# Designing a minibinder against a Solirubrobacter histidine kinase

Our target is a histidine kinase from Solirubrobacter, or possibly one domain of it: MSEIRTLVGEAAIPVALDTTGEPRHVPEIVGASAHRVIRTALDAASSASEASVVIEYVPGALVIQVDDDGGGRCSRDFAELRELAAALGGGLRATAGPDGFRVRAWLPTEGQPPSPGAPPAPR

Our starting design is a minibinder of 80 residues: GESVEERLRRLRKEMPASLKMYFRRGIKRNGNISDPDFLAEELRKAAVKSIYFDVPDKEYREKKERRFEELVELVKEAAR

Folding the sequences together gives this model.
Amino acid sequence: MSEIRTLVGEAAIPVALDTTGEPRHVPEIVGASAHRVIRTALDAASSASEASVVIEYVPGALVIQVDDDGGGRCSRDFAELRELAAALGGGLRATAGPDGFRVRAWLPTEGQPPSPGAPPAPR
Amino acid sequence: GESVEERLRRLRKEMPASLKMYFRRGIKRNGNISDPDFLAEELRKAAVKSIYFDVPDKEYREKKERRFEELVELVKEAAR
């Protein structure tokens, strides 16, 4: 958690960071994956004027969402992070829209091997 | 007493960053913060824009929906 606060504080643009849900311990790989998602999303947001980061503890998973108000630019390399999230049994979606760019990741915390038919990433 | 803007600022501090960002942008664009129905509508729009309810656990999502309706009422009260 402190590494994520540092990462946010070093960003080139204003970033608001909040943690919601009921905080709990998560496996080290989940925390490291969250850090990589946030770093990659904020690096991609260099042309935005502001961004938000929400870390949400939900039953069974950590949900990471990064929104910025920049223009649509979807040529960044999120494919490796999407595969990492899928390997944990979750997913990642990067979406360009009229209100800006959004990265949203679902990172399961239960330590079960991924199973076929894992829930699809929400839009 | 506090102004409507001060009450809204306190309530925004309790919102997750993405919801707060879209709500602030919505009310700044239109500027009519003394109308409770306007504020409620802008908050609901912010929840849609931030995909606030898009979580995988149904029970957790329903709890979040109930808390959101309480927040809507608090925002409407702040407009008084």

Let's look at the site, which lies mostly on the target's strands. The target offers acidic groups at Glu50, Glu56, Asp67 and Asp99, basic ones at Arg102 and Arg104, and nonpolar surface at Val54, Val58, Pro59 and Trp106. The binder meets it with its second, third and fourth helices and the adjoining loops.

Every structure and outcome we discuss comes from computation, and none is measured. Each trial alters the best design so far, which we call the baseline.

## 1. Arginine in place of Glu41

We begin with arginine in place of Glu41, and the predicted hold on the target is tighter. This position is on the binder's third helix, and neither side chain keeps up any contact with the target. Reversing the charge may affect the binder's own fold or its overall electrostatics, but the contacts offer no explanation. Arg41 joins the baseline.

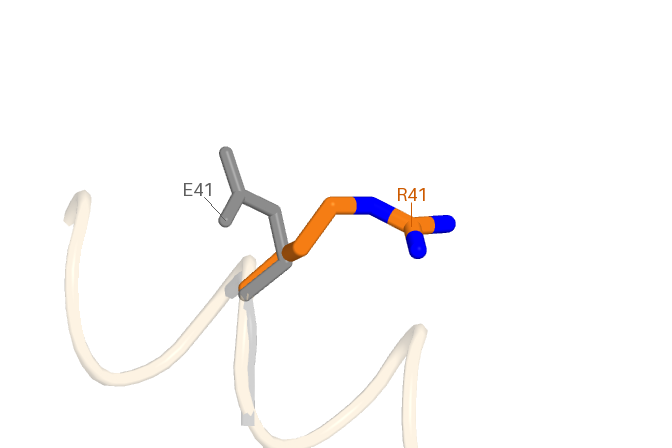
Arginine (orange) replaces Glu41 (gray), with no target residue, blue in these close-ups, near enough to draw. Each close-up shows one of several predicted models, with close polar atoms joined by dashes; only those that persist from model to model count as bonds in the text.

## 2. Valine in place of Arg25

With valine in place of Arg25, the complex is predicted to be much looser than the baseline's. Arg25, on the binder's second helix, only grazes the target's Glu50, Asp69 and Asp99, yet the valine variant cannot be placed reliably on the target. A long, positive side chain plausibly suits this acidic patch, whereas valine is short, neutral and less comfortable in a helix. We keep arginine.

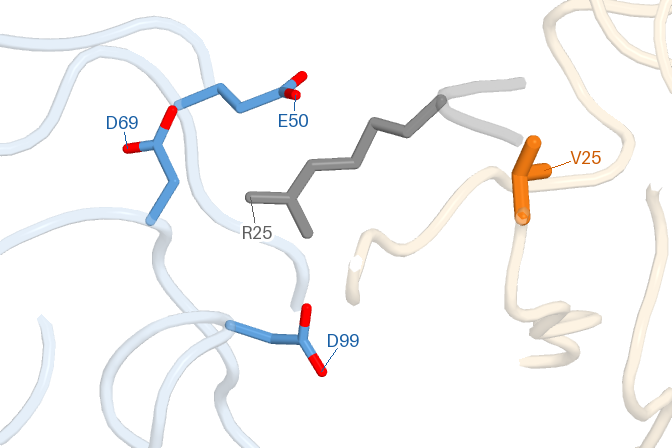
Valine in place of Arg25, overlaid on the baseline's pose, with target Glu50, Asp69 and Asp99.

## 3. Glutamate in place of Arg9, isoleucine in place of Val55

With glutamate in place of Arg9 and isoleucine in place of Val55, the design ranks above the baseline in predicted binding. Position 9, on the first helix, has no lasting target contact before or after. In the loop following the third helix, Val55 rests against the target's Val58, and the larger isoleucine also reaches its Trp106, although the binder's Pro56 leaves Val58. The added nonpolar packing may help, but we cannot divide the credit. Both mutations go forward.

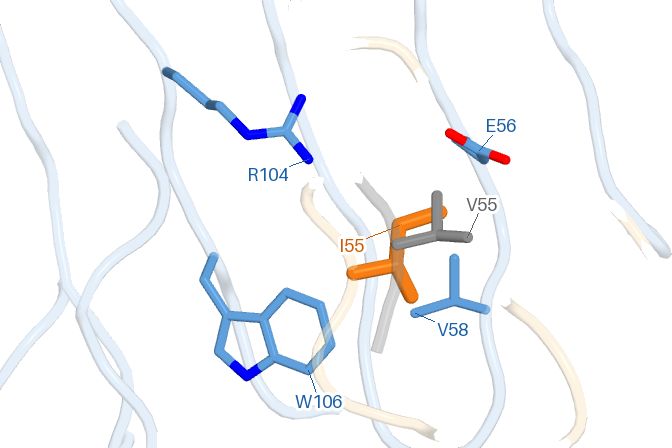
Isoleucine in place of Val55, with target Glu56, Val58, Arg104 and Trp106.

## 4. Leucine in place of Asp54

Leucine in place of Asp54 brings a large predicted loss in complex formation. This loop aspartate holds the target's Arg104 through a salt bridge and a backbone hydrogen bond, while leucine merely lies against it. Elsewhere, the binder's Ala17 and Ser50 lose backbone bonds to target Asp18 and Gln65, as its Arg29 and Lys49 gain links to target Asp99 and Gln65. Removing the charge pair seems to disturb the wider interface, so aspartate stays.

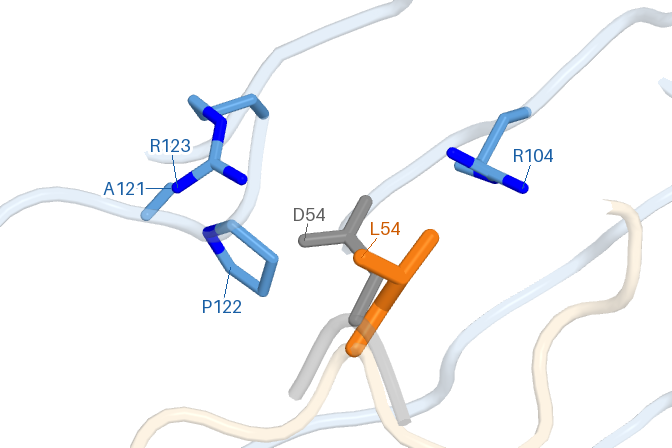
Leucine in place of Asp54, with target Arg104, Ala121, Pro122 and Arg123.

## 5. Alanine in place of Lys20

Next comes alanine in place of Lys20, and the computed hold is tighter. Neither residue at this second-helix position steadily touches the target, though the binder's Lys64 now packs against target Glu56. Alanine favors helices and might steady one that carries several interface residues, but that is an inference. Ala20 enters the baseline.

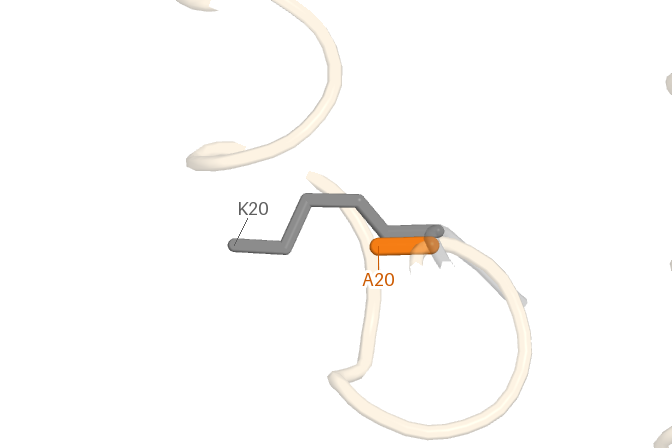
Alanine in place of Lys20, with no target residue close enough to show.

## 6. Glycine in place of Ile51

The complex with glycine in place of Ile51 is predicted to be about as tight as the baseline's. This loop isoleucine lies against the target's Gln65, Arg102 and Arg104, while glycine hardly reaches the arginines. The binder also loses Pro16's contact with target Val54 and Asp54's salt bridge. In exchange, its Met21 and Tyr22 settle against target Ser52 and Asp99, which may compensate. With no clear gain, we retain isoleucine.

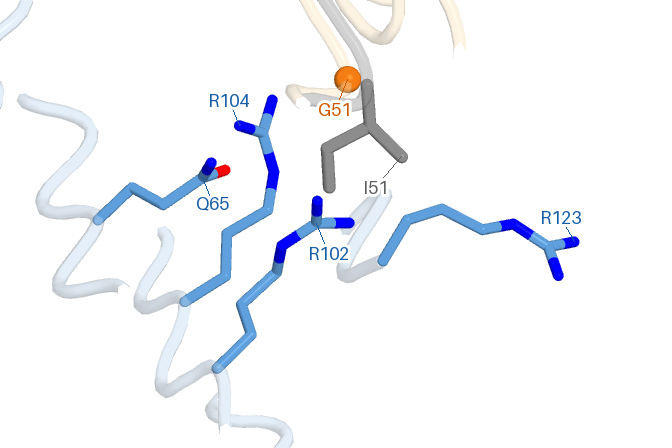
Glycine in place of Ile51, with target Gln65, Arg102, Arg104 and Arg123.

## 7. Lysine in place of Tyr22

With lysine in place of Tyr22, the design falls below the baseline in predicted binding. From the second helix, tyrosine both packs against the target's Asp67 and hydrogen-bonds to it. You might expect lysine to form a salt bridge, but it only brushes target Asp67 and Asp99, and the binder's Met21 slides from Asp67 to the target's Asp68 and Asp69. The ring's fit apparently matters more here than an opposite charge. Tyrosine stays.

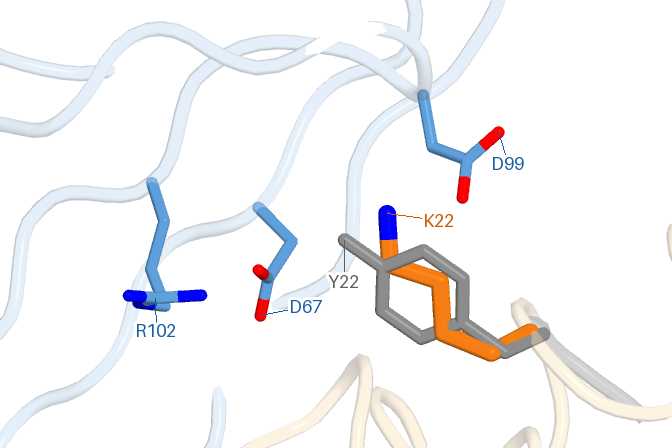
Lysine in place of Tyr22, with target Asp67, Asp99 and Arg102.

## 8. Valine in place of Pro56

For valine in place of Pro56, the computed consequence is a large loss in binding. In the current baseline, this proline nestles against the target's Trp106 and Pro122. With valine, no dependable bound arrangement emerges. Proline restricts the backbone and packs well on aromatic rings, so it may both shape the binder's loop and supply its contact surface. We keep it.

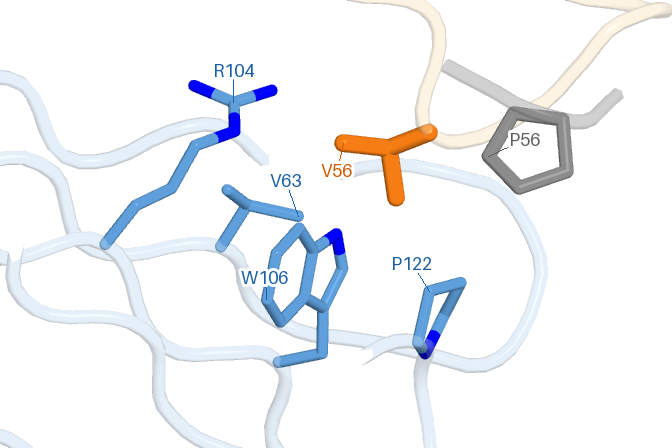
Valine in place of Pro56, with target Val63, Arg104, Trp106 and Pro122.

## 9. Tyrosine in place of Arg25, threonine in place of Lys64

Now we have tyrosine in place of Arg25 and threonine in place of Lys64, and the predicted hold is far looser. In this baseline, Arg25 hydrogen-bonds to the backbone of target Asp99, while Lys64, on the fourth helix, packs against target Glu56 and forms a salt bridge with it. The variant's position on the target is uncertain. Each mutation removes a positive charge beside acidic residues, so either could be responsible. Neither is kept.

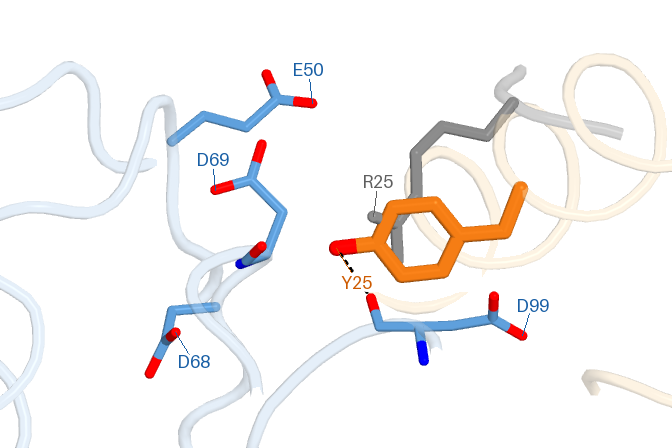
Tyrosine in place of Arg25, with target Glu50, Asp68, Asp69 and Asp99.

## 10. Histidine in place of Pro16, aspartate in place of Ile51

The complex bearing histidine in place of Pro16 and aspartate in place of Ile51 is expected to be much looser. Pro16, just before the second helix, touches the target's Thr20 and Val54, and histidine retains only Val54. Aspartate leaves target Gln65 but still touches Arg104 and forms salt bridges with the target's Arg93 and Arg102. The binder's Lys64 also stops packing on target Glu56. New salt bridges evidently do not guarantee improvement, though we cannot say which mutation does the damage. We discard both.

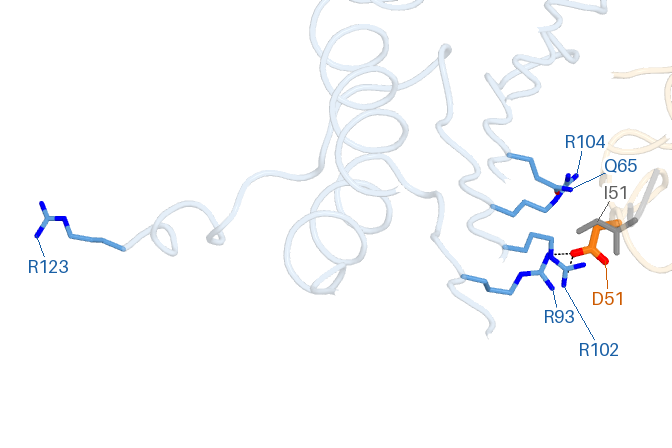
Aspartate in place of Ile51, with target Gln65, Arg93, Arg102 and Arg104.

## 11. Glutamate in place of Asp54

With glutamate in place of Asp54, predicted binding ranks far below the baseline's. The charge is unchanged, and the backbone hydrogen bond to target Arg104 survives, but the salt bridge and packing with that arginine disappear. One extra methylene probably puts the carboxylate in the wrong place. Aspartate remains.

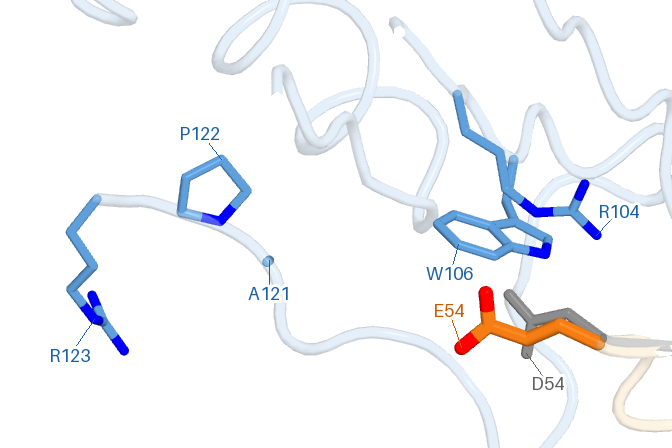
Glutamate in place of Asp54, with target Arg104, Trp106, Pro122 and Arg123.

## 12. Serine in place of Asp57

Serine in place of Asp57 gives a predicted loss in complex formation. Both loop residues rest against the target's Pro59, so the contacts do not explain the difference. The baseline is unchanged.

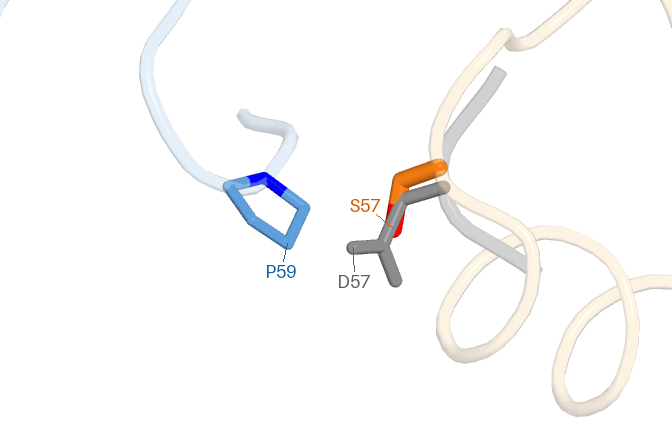
Serine in place of Asp57, with target Pro59.

## 13. Phenylalanine in place of Tyr60

Here the mutation is phenylalanine in place of Tyr60, and the modelled hold is much looser. On the fourth helix, either ring packs against the target's Gly21, Glu56, Val58 and Pro59. Phenylalanine lacks only the hydroxyl, and with it the hydrogen bond to Glu56. This clean comparison suggests that the bond contributes a great deal. We keep tyrosine.

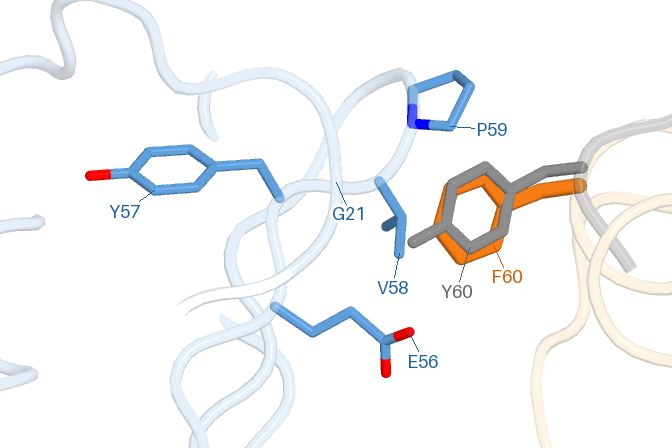
Phenylalanine in place of Tyr60, with target Gly21, Glu56, Val58 and Pro59.

## 14. Glycine in place of Ala17, methionine in place of Ile51

The complex with glycine in place of Ala17 and methionine in place of Ile51 is predicted to be looser. At the start of the second helix, glycine preserves the backbone bond to target Asp18 but loses alanine's packing on target Ala16. Methionine keeps the target's Arg102 and Arg104 but misses its Gln65. The binder's Pro16 also leaves target Val54, while its Ser18 and Tyr22 gain contacts with target Ser52 and Asp99. Lost packing at either mutated position could explain the result, and neither mutation goes forward.

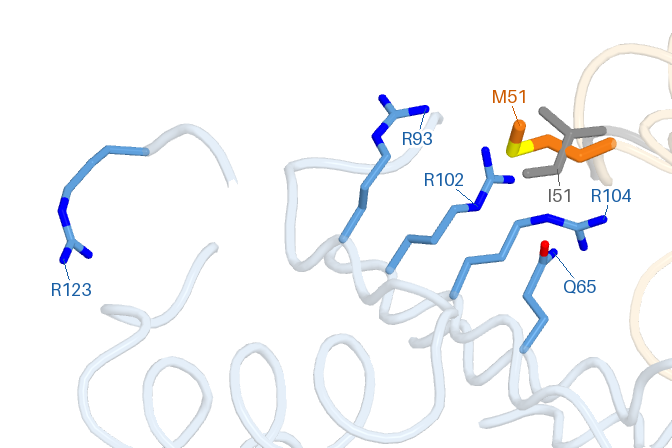
Methionine in place of Ile51, with target Gln65, Arg93, Arg102 and Arg104.

## 15. Proline in place of Ile51

With proline in place of Ile51, the design ranks below the baseline in computed binding. Of isoleucine's partners, proline retains only target Arg102. The binder's Tyr60 and Lys64 also lose packing on target Gly21 and Glu56, respectively. Remember that glycine is tolerated here, so lost side-chain contact is an incomplete explanation. More probably, proline's rigid backbone distorts the loop. Isoleucine stays.

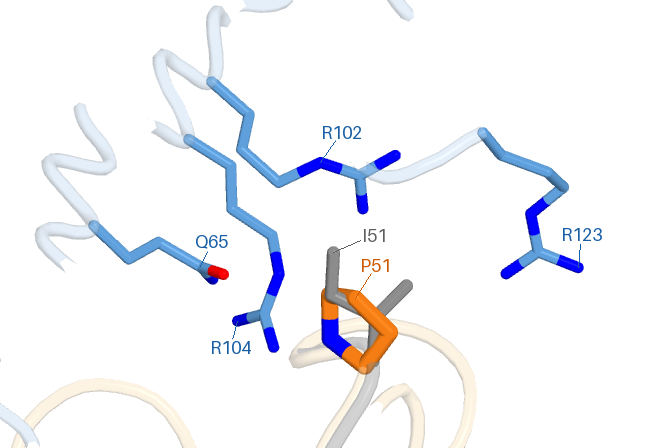
Proline in place of Ile51, with target Gln65, Arg102, Arg104 and Arg123.

## 16. Phenylalanine in place of Asp54

Phenylalanine in place of Asp54 produces a large loss in predicted binding. The ring scarcely meets target Arg104, giving up aspartate's salt bridge, backbone bond and packing. The binder's Pro16 comes away from target Thr20 and Val54, and the backbone bond to target Gln65 passes from the binder's Ser50 to its Lys49. Taken with leucine and glutamate, this suggests a need for both negative charge and short reach. We keep aspartate.

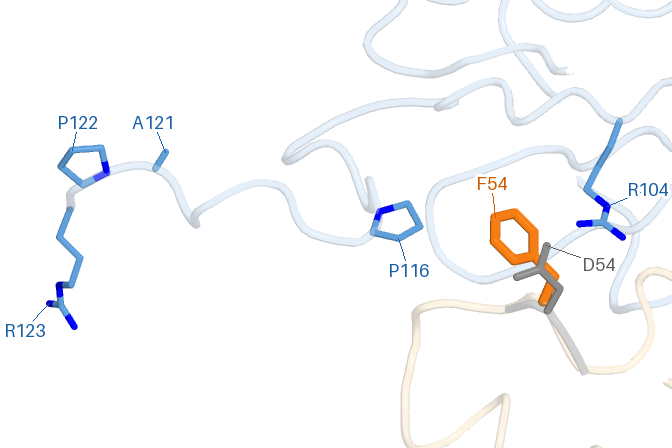
Phenylalanine in place of Asp54, with target Arg104, Pro116, Pro122 and Arg123.

## 17. Proline in place of Arg25

We turn to proline in place of Arg25, and the predicted hold is far looser. Arginine donates a hydrogen bond to the backbone of target Asp99, whereas the proline variant has no trustworthy placement. Proline may disrupt the helix, but valine also fares badly, so the loss of arginine's reach and charge is a plausible common cause. Arginine stays.

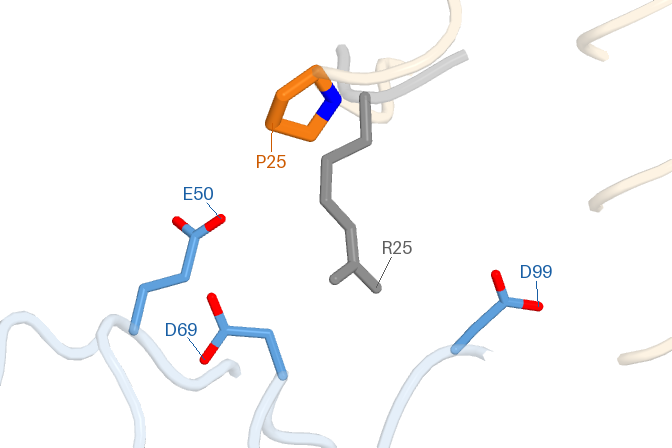
Proline in place of Arg25, overlaid on the baseline's pose, with target Glu50, Asp69 and Asp99.

## What this target wants

The best design overall carries Glu9, Ala20, Arg41 and Ile55: GESVEERLERLRKEMPASLAMYFRRGIKRNGNISDPDFLARELRKAAVKSIYFDIPDKEYREKKERRFEELVELVKEAAR

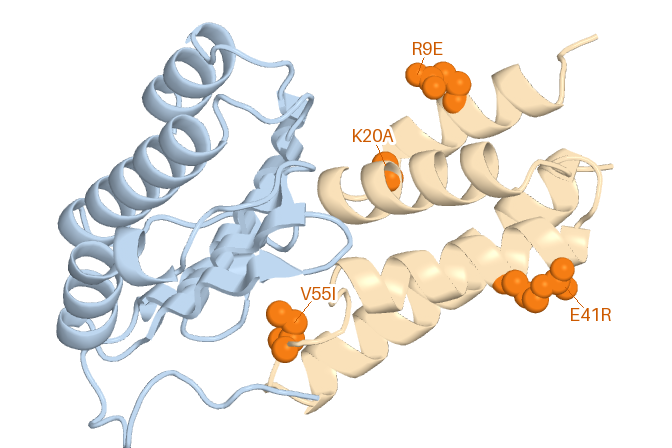
The final complex, with the target pale blue, the binder pale orange and the side chains that differ from the start as orange spheres.

This design ranks far above the start in predicted binding, and its interface is modelled with confidence. Notice that Arg41 and Ala20 each help without steadily touching the target, so positions outside the interface deserve attention. Ile55 still packs on target Val58, though its contact with target Trp106 does not persist.

On the binder's second helix, the predictions favor tyrosine at 22 against target Asp67 and a long, positive arginine at 25 beside target Asp99. In the loop after the third helix, they favor a short, acidic aspartate at 54 for target Arg104, a nonpolar side chain at 55, proline at 56 against target Trp106 and, for unclear reasons, aspartate at 57. On the fourth helix, they favor tyrosine at 60, with its hydroxyl bonded to target Glu56. The binder's Pro16, Ala17 and Lys64 also make contacts but change only in paired mutations, and its Met21, Arg24, Lys49 and Ser50 go untested, so their individual worth remains open.

Position 51 tolerates glycine, but the predictions argue against proline there. They also argue against valine or proline at 25, lysine at 22, valine at 56 and nonpolar residues at 54. Above all, be wary of mutations that look conservative: an extra methylene at 54 or a missing hydroxyl at 60 is enough for a large predicted loss.